# Mutating a nanobody against Cas2

The target is CRISPR-associated endoribonuclease Cas2.

Target sequence: MYVLIVYDVEEKRVAKVNKFLKTYLNWVQNSVFEGELTEAQLNRIVLWFKGHLDLECDSVLIYTASSEKWLSKRVIGVEKNSTDNIL

Starting nanobody, numbered sequentially rather than by an antibody scheme: EVQLVESGGGLVQAGGSLRLSCAASGFTSSSLFEGWYRQAPGKQRVVVASIFILGKTEYPDSVKGRFTISRDNAKNTVYLQMNSLKPEDTAVYYCAKIYANRPGEEHWGQGTQVTVSS

In silico complex, binder last:
């Protein structure tokens, strides 16, 4: 599946998250990664985030593309965006 | 203040081609994602083309090989080239974008009608 990951984490964790995601995905820009993942790889990434982030102040958005949907959004931690509910 | 405007729809015979455009105003940031969707009468809106910031494209099997998404970042415009059109391609076509400075927000156009006659 094709995956886009966007994160906003505290500065003390930025380097660790960046280093970790580089083992799976392509760096796009600051706090943005994308690439092809298996479902098992994505599940390992989600578990890693849950074990290493402060879910009360860190935020991760995970978008996946499938043939039935253009993107499915998953949020880990605080949702820091959008008061606009776009379908 | 963000506006997306689709154009290029119309009536075309089966086997024909159309090129849709989606022009954005009010933005200067890179898009994380740009997509084309369609909605036939009485059906759900479905994706027909996607392009990501690094240029990866995705297509459902129903249009793969016939539809091509492309973008021109200098013009803030995304295109959908539709070839070998079929009556089942008849729908309202919408563009959608997610911008790098607003990644949690999806922006949508108002749609353009495509009608393919047999």
């Amino acid at each position: 599946m094709y995956v886009l990951i966007v994160y906003d984490v505290e500065e003390k964790r930025v380097a660790k998250v960046n280093k970790f995601l580089k083992t799976y995905l392509n760096w796009v820009q600051n706090s943005v990664f994308e690439g092809e993942l298996t479902e098992a790889q994505l599940n390992r990434i989600v578990l890693w985030f849950k074990g290493h982030l402060d879910l009360e102040c860190d935020s991760v958005l995970i978008y996946t593309a499938s043939s039935e949907k253009w993107l499915s959004k998953r949020v880990i931690g605080v949702e820091k965006n959008s008061t606009d509910n776009i379908l | 203040e963000v506006q997306l405007v689709e154009s290029g729809g119309g009536l075309v015979q089966a086997g024909g081609s159309l090129r849709l455009s989606c022009a954005a105003s009010g933005f200067t940031s890179s898009s994380l994602f740009e997509g084309w969707y369609r909605q036939a009468p009485g059906k759900q809106r479905v994706v027909v083309a996607s392009i990501f910031i690094l240029g990866k494209t995705e297509y459902p099997d129903s249009v793969k090989g016939r539809f091509t998404i492309s973008r021109d970042n200098a013009k803030n415009t995304v295109y959908l080239q539709m070839n070998s059109l079929k009556p089942e391609d008849t729908a309202v076509y919408y563009c959608a974008k997610i911008y790098a400075n607003r990644p949690g927000e999806e922006h949508w156009g108002q749609g353009t009608q495509v009608t393919v006659s047999s």

All structures and binding outcomes here come from computational predictions, not from measurements.

## Trial 1: L to Q at position 32 and I to P at position 98

Binder L32 in CDR1 rests against target L4, and binder I98 in CDR3 against target Y63. Does the variant with both mutations bind less or more avidly than the starting design?

Prediction: Far less avidly. The starting design remains the running best.

No reliable binding pose emerges. Glutamine may be too polar for its site, and proline may distort CDR3, but the two effects cannot be separated.

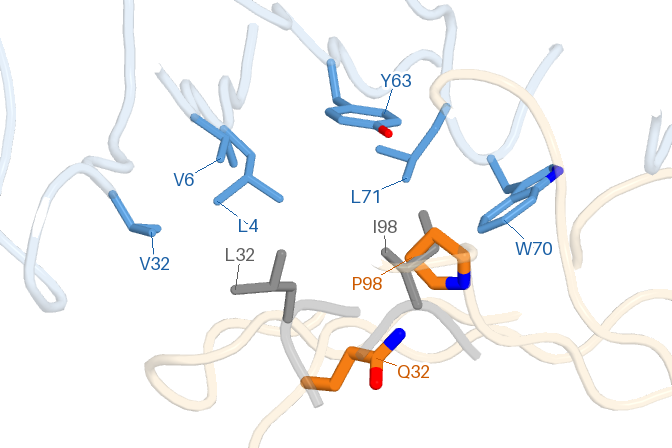
L to Q at position 32 and I to P at position 98, overlaid on the earlier pose, with old side chains gray, new ones orange, and target residues including L4 and Y63 blue. Throughout, dashed lines are the polar contacts of just the one model drawn; the text counts only contacts that most of the models share.

## Trial 2: K to R at position 56

Binder K56 in CDR2 lies against target Y2. What does arginine here do to the strength of the complex?

Prediction: It weakens it greatly, and the running best is unchanged.

The variant cannot be placed on the target with confidence. Both residues are positive, so the difficulty may be the shape of arginine's broad guanidinium group.

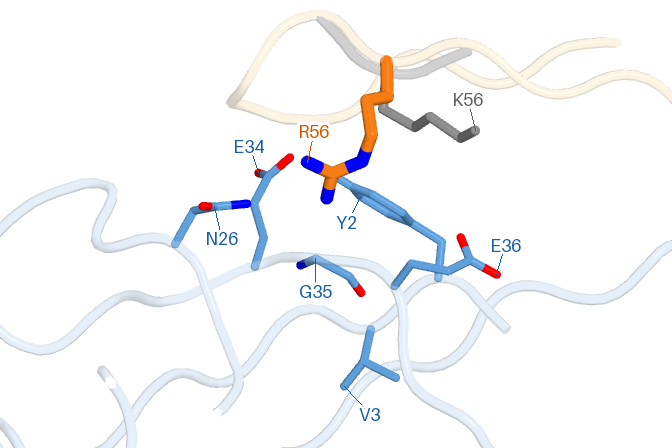
K to R at position 56, overlaid on the earlier pose near target Y2, E34 and E36.

## Trial 3: N to D at position 101

Binder N101 in CDR3 has no consistent contact with the target. Is it correct to say that the aspartate variant outperforms the running best?

Prediction: Correct; it binds better and becomes the running best.

Binder D101 makes no lasting contact either, so the contacts do not explain the gain.

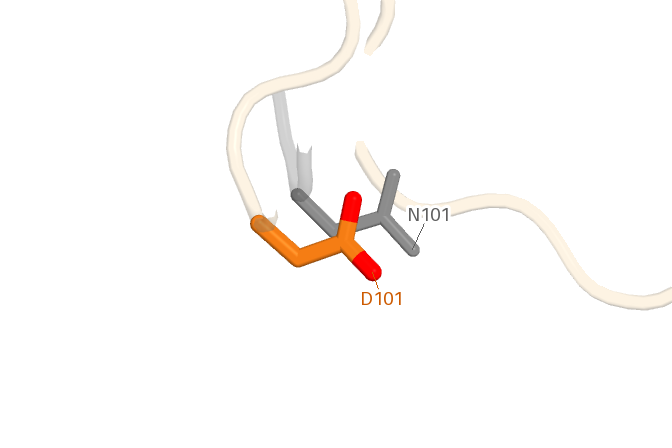
N to D at position 101, with no target residue near enough to draw.

## Trial 4: I to M at position 53 and K to W at position 56

In CDR2, binder I53 touches target V28, and binder K56 touches target Y2. Evaluate the pair of mutations: better binder, worse binder, or equivalent?

Prediction: Better binder. Both mutations join the running best.

Binder M53 stays against target V28 and adds a backbone hydrogen bond to target E34. Binder W56 spans target Y2 and E36, while binder E58 no longer sits close to the like charge of target E36. Broader packing, the new bond and reduced repulsion may all help, and neither mutation can take sole credit.

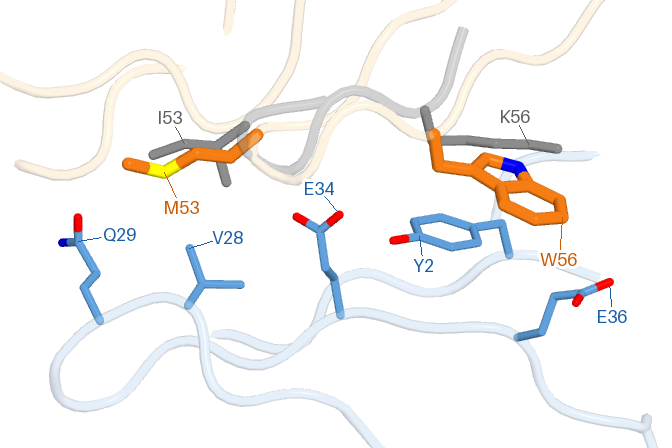
I to M at position 53 and K to W at position 56, with target Y2, V28, E34 and E36.

## Trial 5: W to R at position 56

Binder W56 lays its side chain across target Y2 and E36. True or false: the arginine variant binds less tightly than the running best.

Prediction: True, it binds far less tightly. Tryptophan stays.

Arginine again yields no dependable pose. A positive charge might look attractive beside target E36, but it apparently cannot replace the packing of a large aromatic ring.

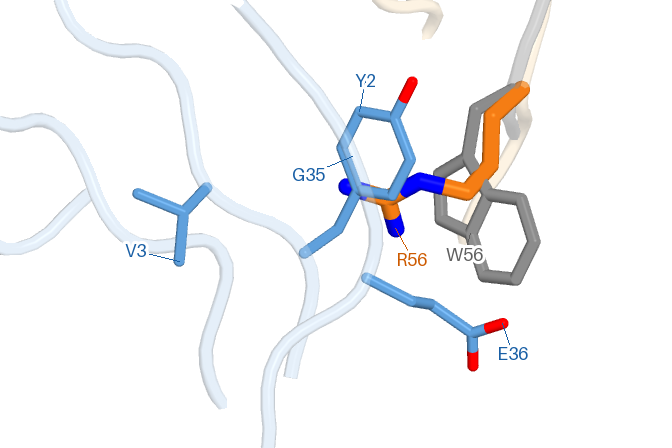
W to R at position 56, overlaid on the earlier pose near target Y2 and E36.

## Trial 6: F to R at position 52 and E to L at position 106

Binder F52 in CDR2 nestles among target Y2, L4, A65 and L71. Binder E106 in CDR3 forms a hydrogen bond with target Y63 and a salt bridge with target K73. Are these mutations likely to hurt the interaction?

Prediction: Yes, they likely hurt it badly. Neither is kept.

The binding pose becomes uncertain. Placing a charge in a hydrophobic patch is a plausible cause, although the polar contacts of binder E106 are removed at the same time.

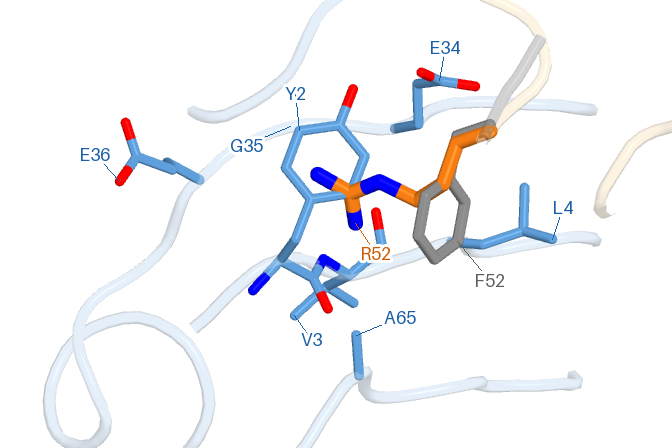
F to R at position 52, overlaid on the earlier pose near target Y2, L4 and A65.

## Trial 7: M to S at position 53 and Y to F at position 99

Binder M53 touches target V28 and has a backbone hydrogen bond to target E34, while binder Y99 in CDR3 has no regular partner on the target. Does this variant bind less or more avidly than the running best?

Prediction: More avidly. Both mutations are carried forward.

Binder S53 preserves both contacts, F99 still has no steady one, and binder S30 gains a hydrogen bond to target Q29. Serine may leave room for CDR1 to settle, but the mutation at position 99 could also act indirectly.

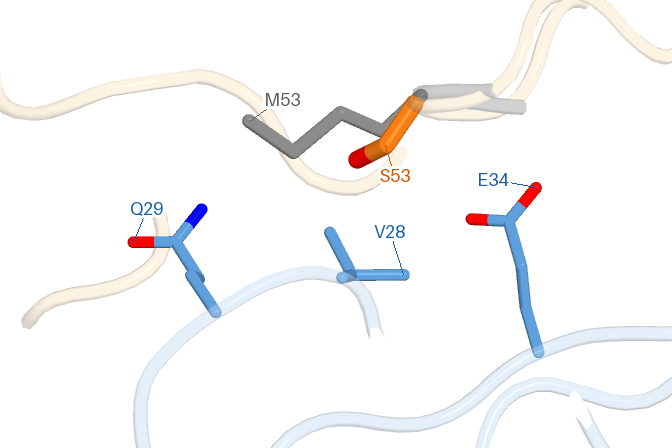
M to S at position 53, with target V28, Q29 and E34.

## Trial 8: F to S at position 33 and F to I at position 52

Binder F33 in CDR1 leans on target L71, and binder F52 meets target Y2, L4, A65 and L71. What does replacing both rings do to the strength of the complex?

Prediction: It weakens it sharply. The running best keeps both phenylalanines.

No convincing pose is found. The smaller side chains probably leave the hydrophobic patch poorly covered, though this trial cannot apportion the loss.

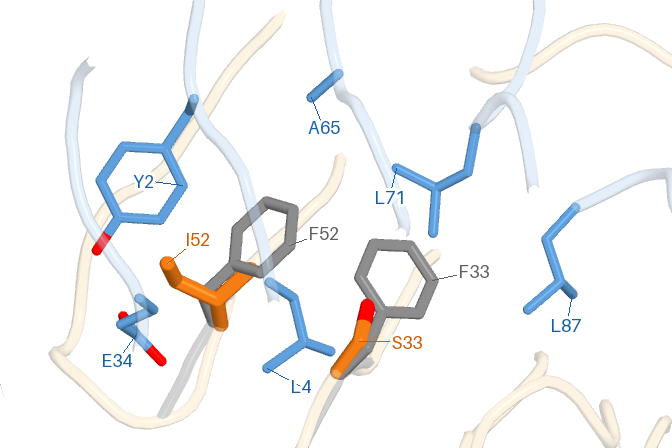
F to S at position 33 and F to I at position 52, overlaid on the earlier pose near target Y2, L4, A65 and L71.

## Trial 9: L to H at position 32 and W to S at position 56

Binder L32 contacts target L4 and V32, and binder W56 contacts target Y2 and E36. Is it correct to say that this variant outperforms the running best?

Prediction: Incorrect; it underperforms by a wide margin and is set aside.

Its placement on the target is unreliable. Both mutations exchange hydrophobic surface for a more polar group, and either could undermine the packing.

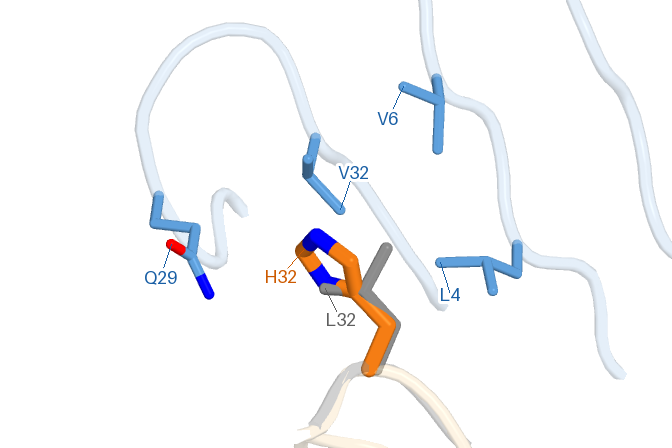
L to H at position 32, overlaid on the earlier pose near target L4, V6, Q29 and V32.

## Trial 10: L to F at position 54 and E to N at position 105

Binder L54 in CDR2 fits against target N26, V28 and E34, with a backbone hydrogen bond to the last. Binder E105 in CDR3 only grazes target N81. Evaluate these mutations: better binder, worse binder, or equivalent?

Prediction: A much worse binder. The running best stands.

Binder F54 retains leucine's contacts, and N105 has no stable partner. Binder A100 now reaches target Q29, and binder P103 reaches target Y7 and D8. However, binder S53 leaves target V28, and binder P103 and G104 lose their backbone hydrogen bonds to target Y63 and K73, respectively. CDR3 seems to shift into a poorer fit, and either mutation could be responsible.

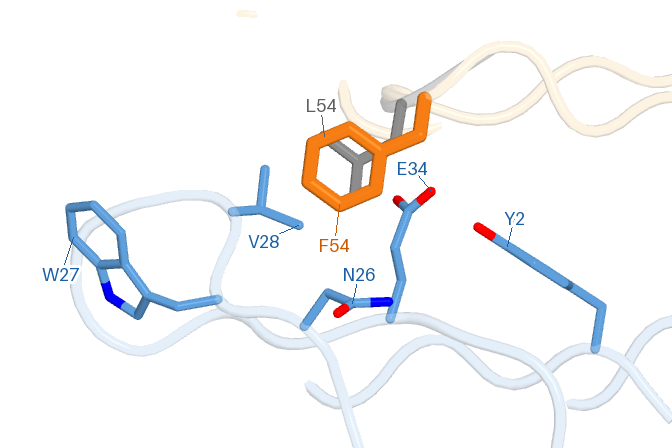
L to F at position 54, with target N26, V28 and E34.

## Trial 11: E to D at position 106

Binder E106 has a hydrogen bond to target Y63, a salt bridge to target K73 and contact with target L87. True or false: the aspartate variant binds less tightly than the running best.

Prediction: False; binding is roughly equal. The running best retains glutamate.

The shorter binder D106 loses both polar links and lies against target I86 and L87. Those links may contribute little, or the new packing may offset their loss.

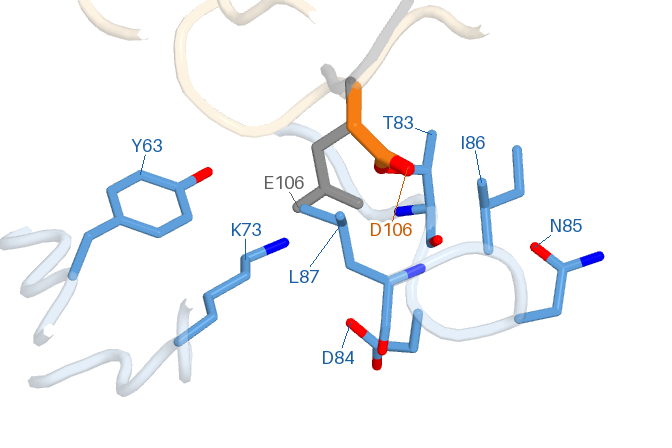
E to D at position 106, with target Y63, K73, I86 and L87.

## Trial 12: L to V at position 32

Binder L32 sits against target L4 and V32, both on strands. Is valine here likely to hurt the interaction?

Prediction: Yes, it likely hurts it, so leucine stays.

The valine touches the same two residues, and binder A100 gains contact with target Q29. The contacts alone do not explain the decline, but a shorter, beta-branched side chain may fill the space less snugly.

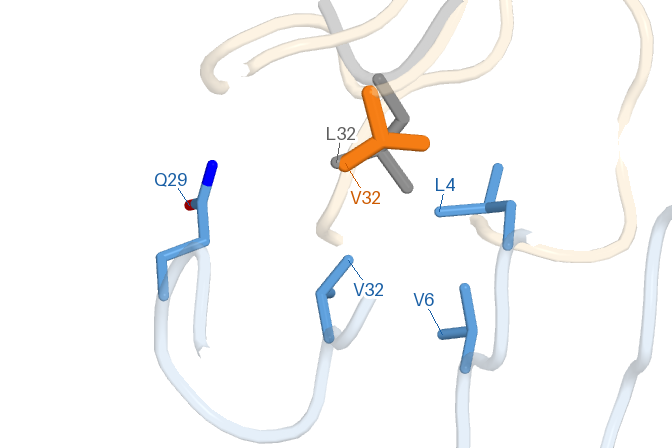
L to V at position 32, with target L4, V6, Q29 and V32.

## Trial 13: F to I at position 52

Binder F52 bridges target Y2, L4, A65 and L71. With isoleucine as the only mutation, does the variant bind less or more avidly than the running best?

Prediction: Far less avidly. The mutation is dropped.

Binder I52 reaches only target Y2. Binder S53 gains a hydrogen bond to target E34 but loses touch with target V28. Hydrophobicity alone seems insufficient at position 52, where the broad ring can meet several residues at once.

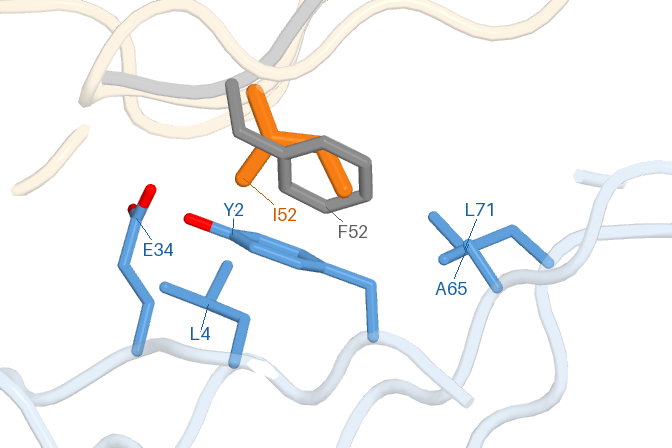
F to I at position 52, with target Y2, L4, A65 and L71.

## Trial 14: L to H at position 32

Binder L32 makes nonpolar contacts with target L4 and V32. What does histidine on its own do to the strength of the complex?

Prediction: It weakens it severely, leaving the running best unchanged.

Binder H32 touches target L4, Q29 and V32, but its neighbours suffer. Binder S30 loses its hydrogen bond to target Q29, binder F52 parts from target L71, and binder S53 from target V28. The rigid, polar ring probably fits poorly and displaces the surrounding loops.

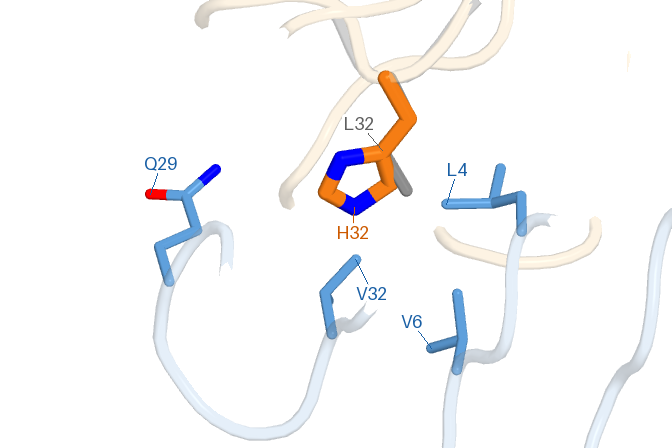
L to H at position 32, with target L4, V6, Q29 and V32.

## Trial 15: F to D at position 33

Binder F33 presses against target L71. Is it correct to say that the aspartate variant outperforms the running best?

Prediction: Incorrect; it falls far short and is not kept.

There is no trustworthy pose to inspect. Aspartate removes the ring and brings a charge toward a leucine, which probably makes this surface costly to bury.

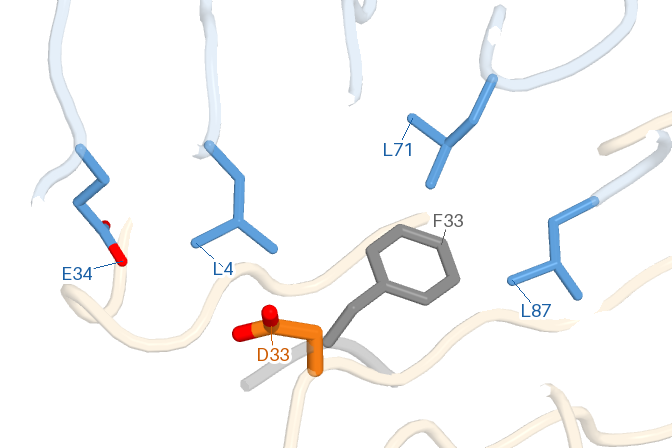
F to D at position 33, overlaid on the earlier pose near target L4, E34, L71 and L87.

## Trial 16: S to I at position 53

Binder S53 contacts target V28 and makes a backbone hydrogen bond to target E34. Evaluate a return to the starting isoleucine: better binder, worse binder, or equivalent?

Prediction: Worse binder. Serine remains in the running best.

Binder I53 still touches target V28 but lacks the hydrogen bond, as in the starting design. Both methionine and serine allow that bond, suggesting that isoleucine's branching near the backbone matters more than its size.

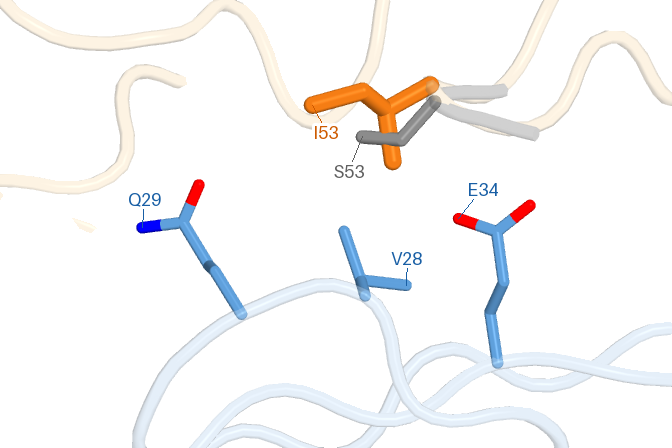
S to I at position 53, with target V28, Q29 and E34.

## Trial 17: F to L at position 33

The ring of binder F33 rests on target L71. True or false: the leucine variant binds less tightly than the running best.

Prediction: True, it binds less tightly. Phenylalanine is retained.

Binder L33 touches target L4, Y63 and L71, while binder F52 loses target L71. Leucine costs less than aspartate, probably because it remains hydrophobic, but its extra contacts may come at the expense of the neighbouring ring's fit.

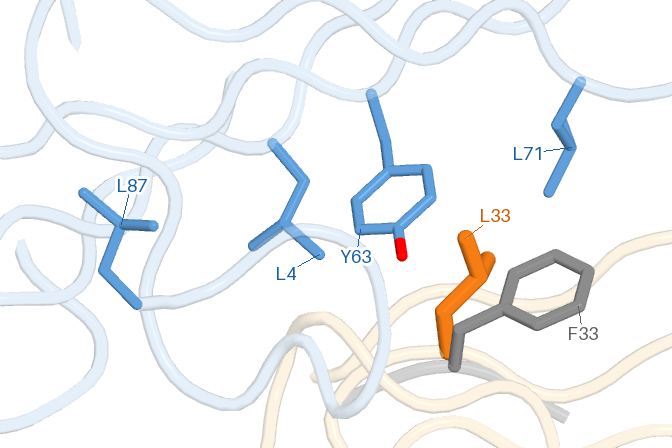
F to L at position 33, with target L4, Y63 and L71.

## Trial 18: E to F at position 58 and E to L at position 106

Binder E58 in CDR2 just brushes target Y2 and A65. Binder E106 has polar links to target Y63 and K73 and lies against target L87. Are these mutations likely to hurt the interaction?

Prediction: No, it probably stays about the same. The running best is not replaced.

Binder L106 now meets target L71, and binder F58, S50 and W56 all contact target W70. Binder W56 also trades its packing against target E36 for a hydrogen bond to it. New hydrophobic contacts may balance the lost polar ones.

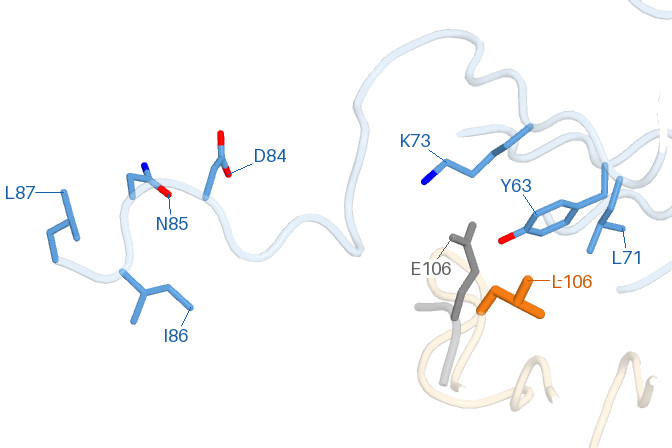
E to L at position 106, with target Y63, L71, K73 and L87.

## The resulting design

The overall best is the design from trial 7, predicted to bind far better than the start and with a confidently modelled interface. It carries I to S at position 53, K to W at position 56, Y to F at position 99 and N to D at position 101.

Final sequence: EVQLVESGGGLVQAGGSLRLSCAASGFTSSSLFEGWYRQAPGKQRVVVASIFSLGWTEYPDSVKGRFTISRDNAKNTVYLQMNSLKPEDTAVYYCAKIFADRPGEEHWGQGTQVTVSS

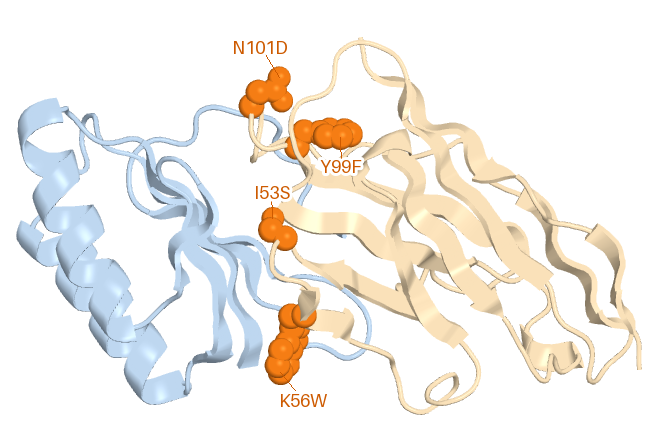
The whole final complex, with the target pale blue, the binder pale orange and side chains that differ from the start as orange spheres.

## What this target wants from a binder

The predictions favor closely fitted hydrophobic side chains over the target's strands. Binder L32 covers target L4 and V32, binder F33 meets target L71, and binder F52 spans target Y2, L4, A65 and L71. Shape appears to matter, since even the hydrophobic replacements tried at these positions lower predicted binding.

Further along CDR2, they favor tryptophan at position 56 against target Y2 and E36, with binder S53 and L54 making backbone hydrogen bonds to target E34.

In CDR3, the favored design holds binder I98 against target Y63 and keeps backbone hydrogen bonds from binder P103 and G104 to target Y63 and K73. Binder D101 helps without a steady contact, while the separate contribution of binder F99 is unknown. Position 106 is more tolerant, accepting aspartate, or leucine alongside phenylalanine at position 58.

The predictions argue against polar or charged residues at binder positions 32 and 33, loss of the ring at 52, isoleucine at 53 and arginine at 56. Proline at 98, phenylalanine at 54 and asparagine at 105 also warrant caution, though each appears only as part of an unfavorable pair.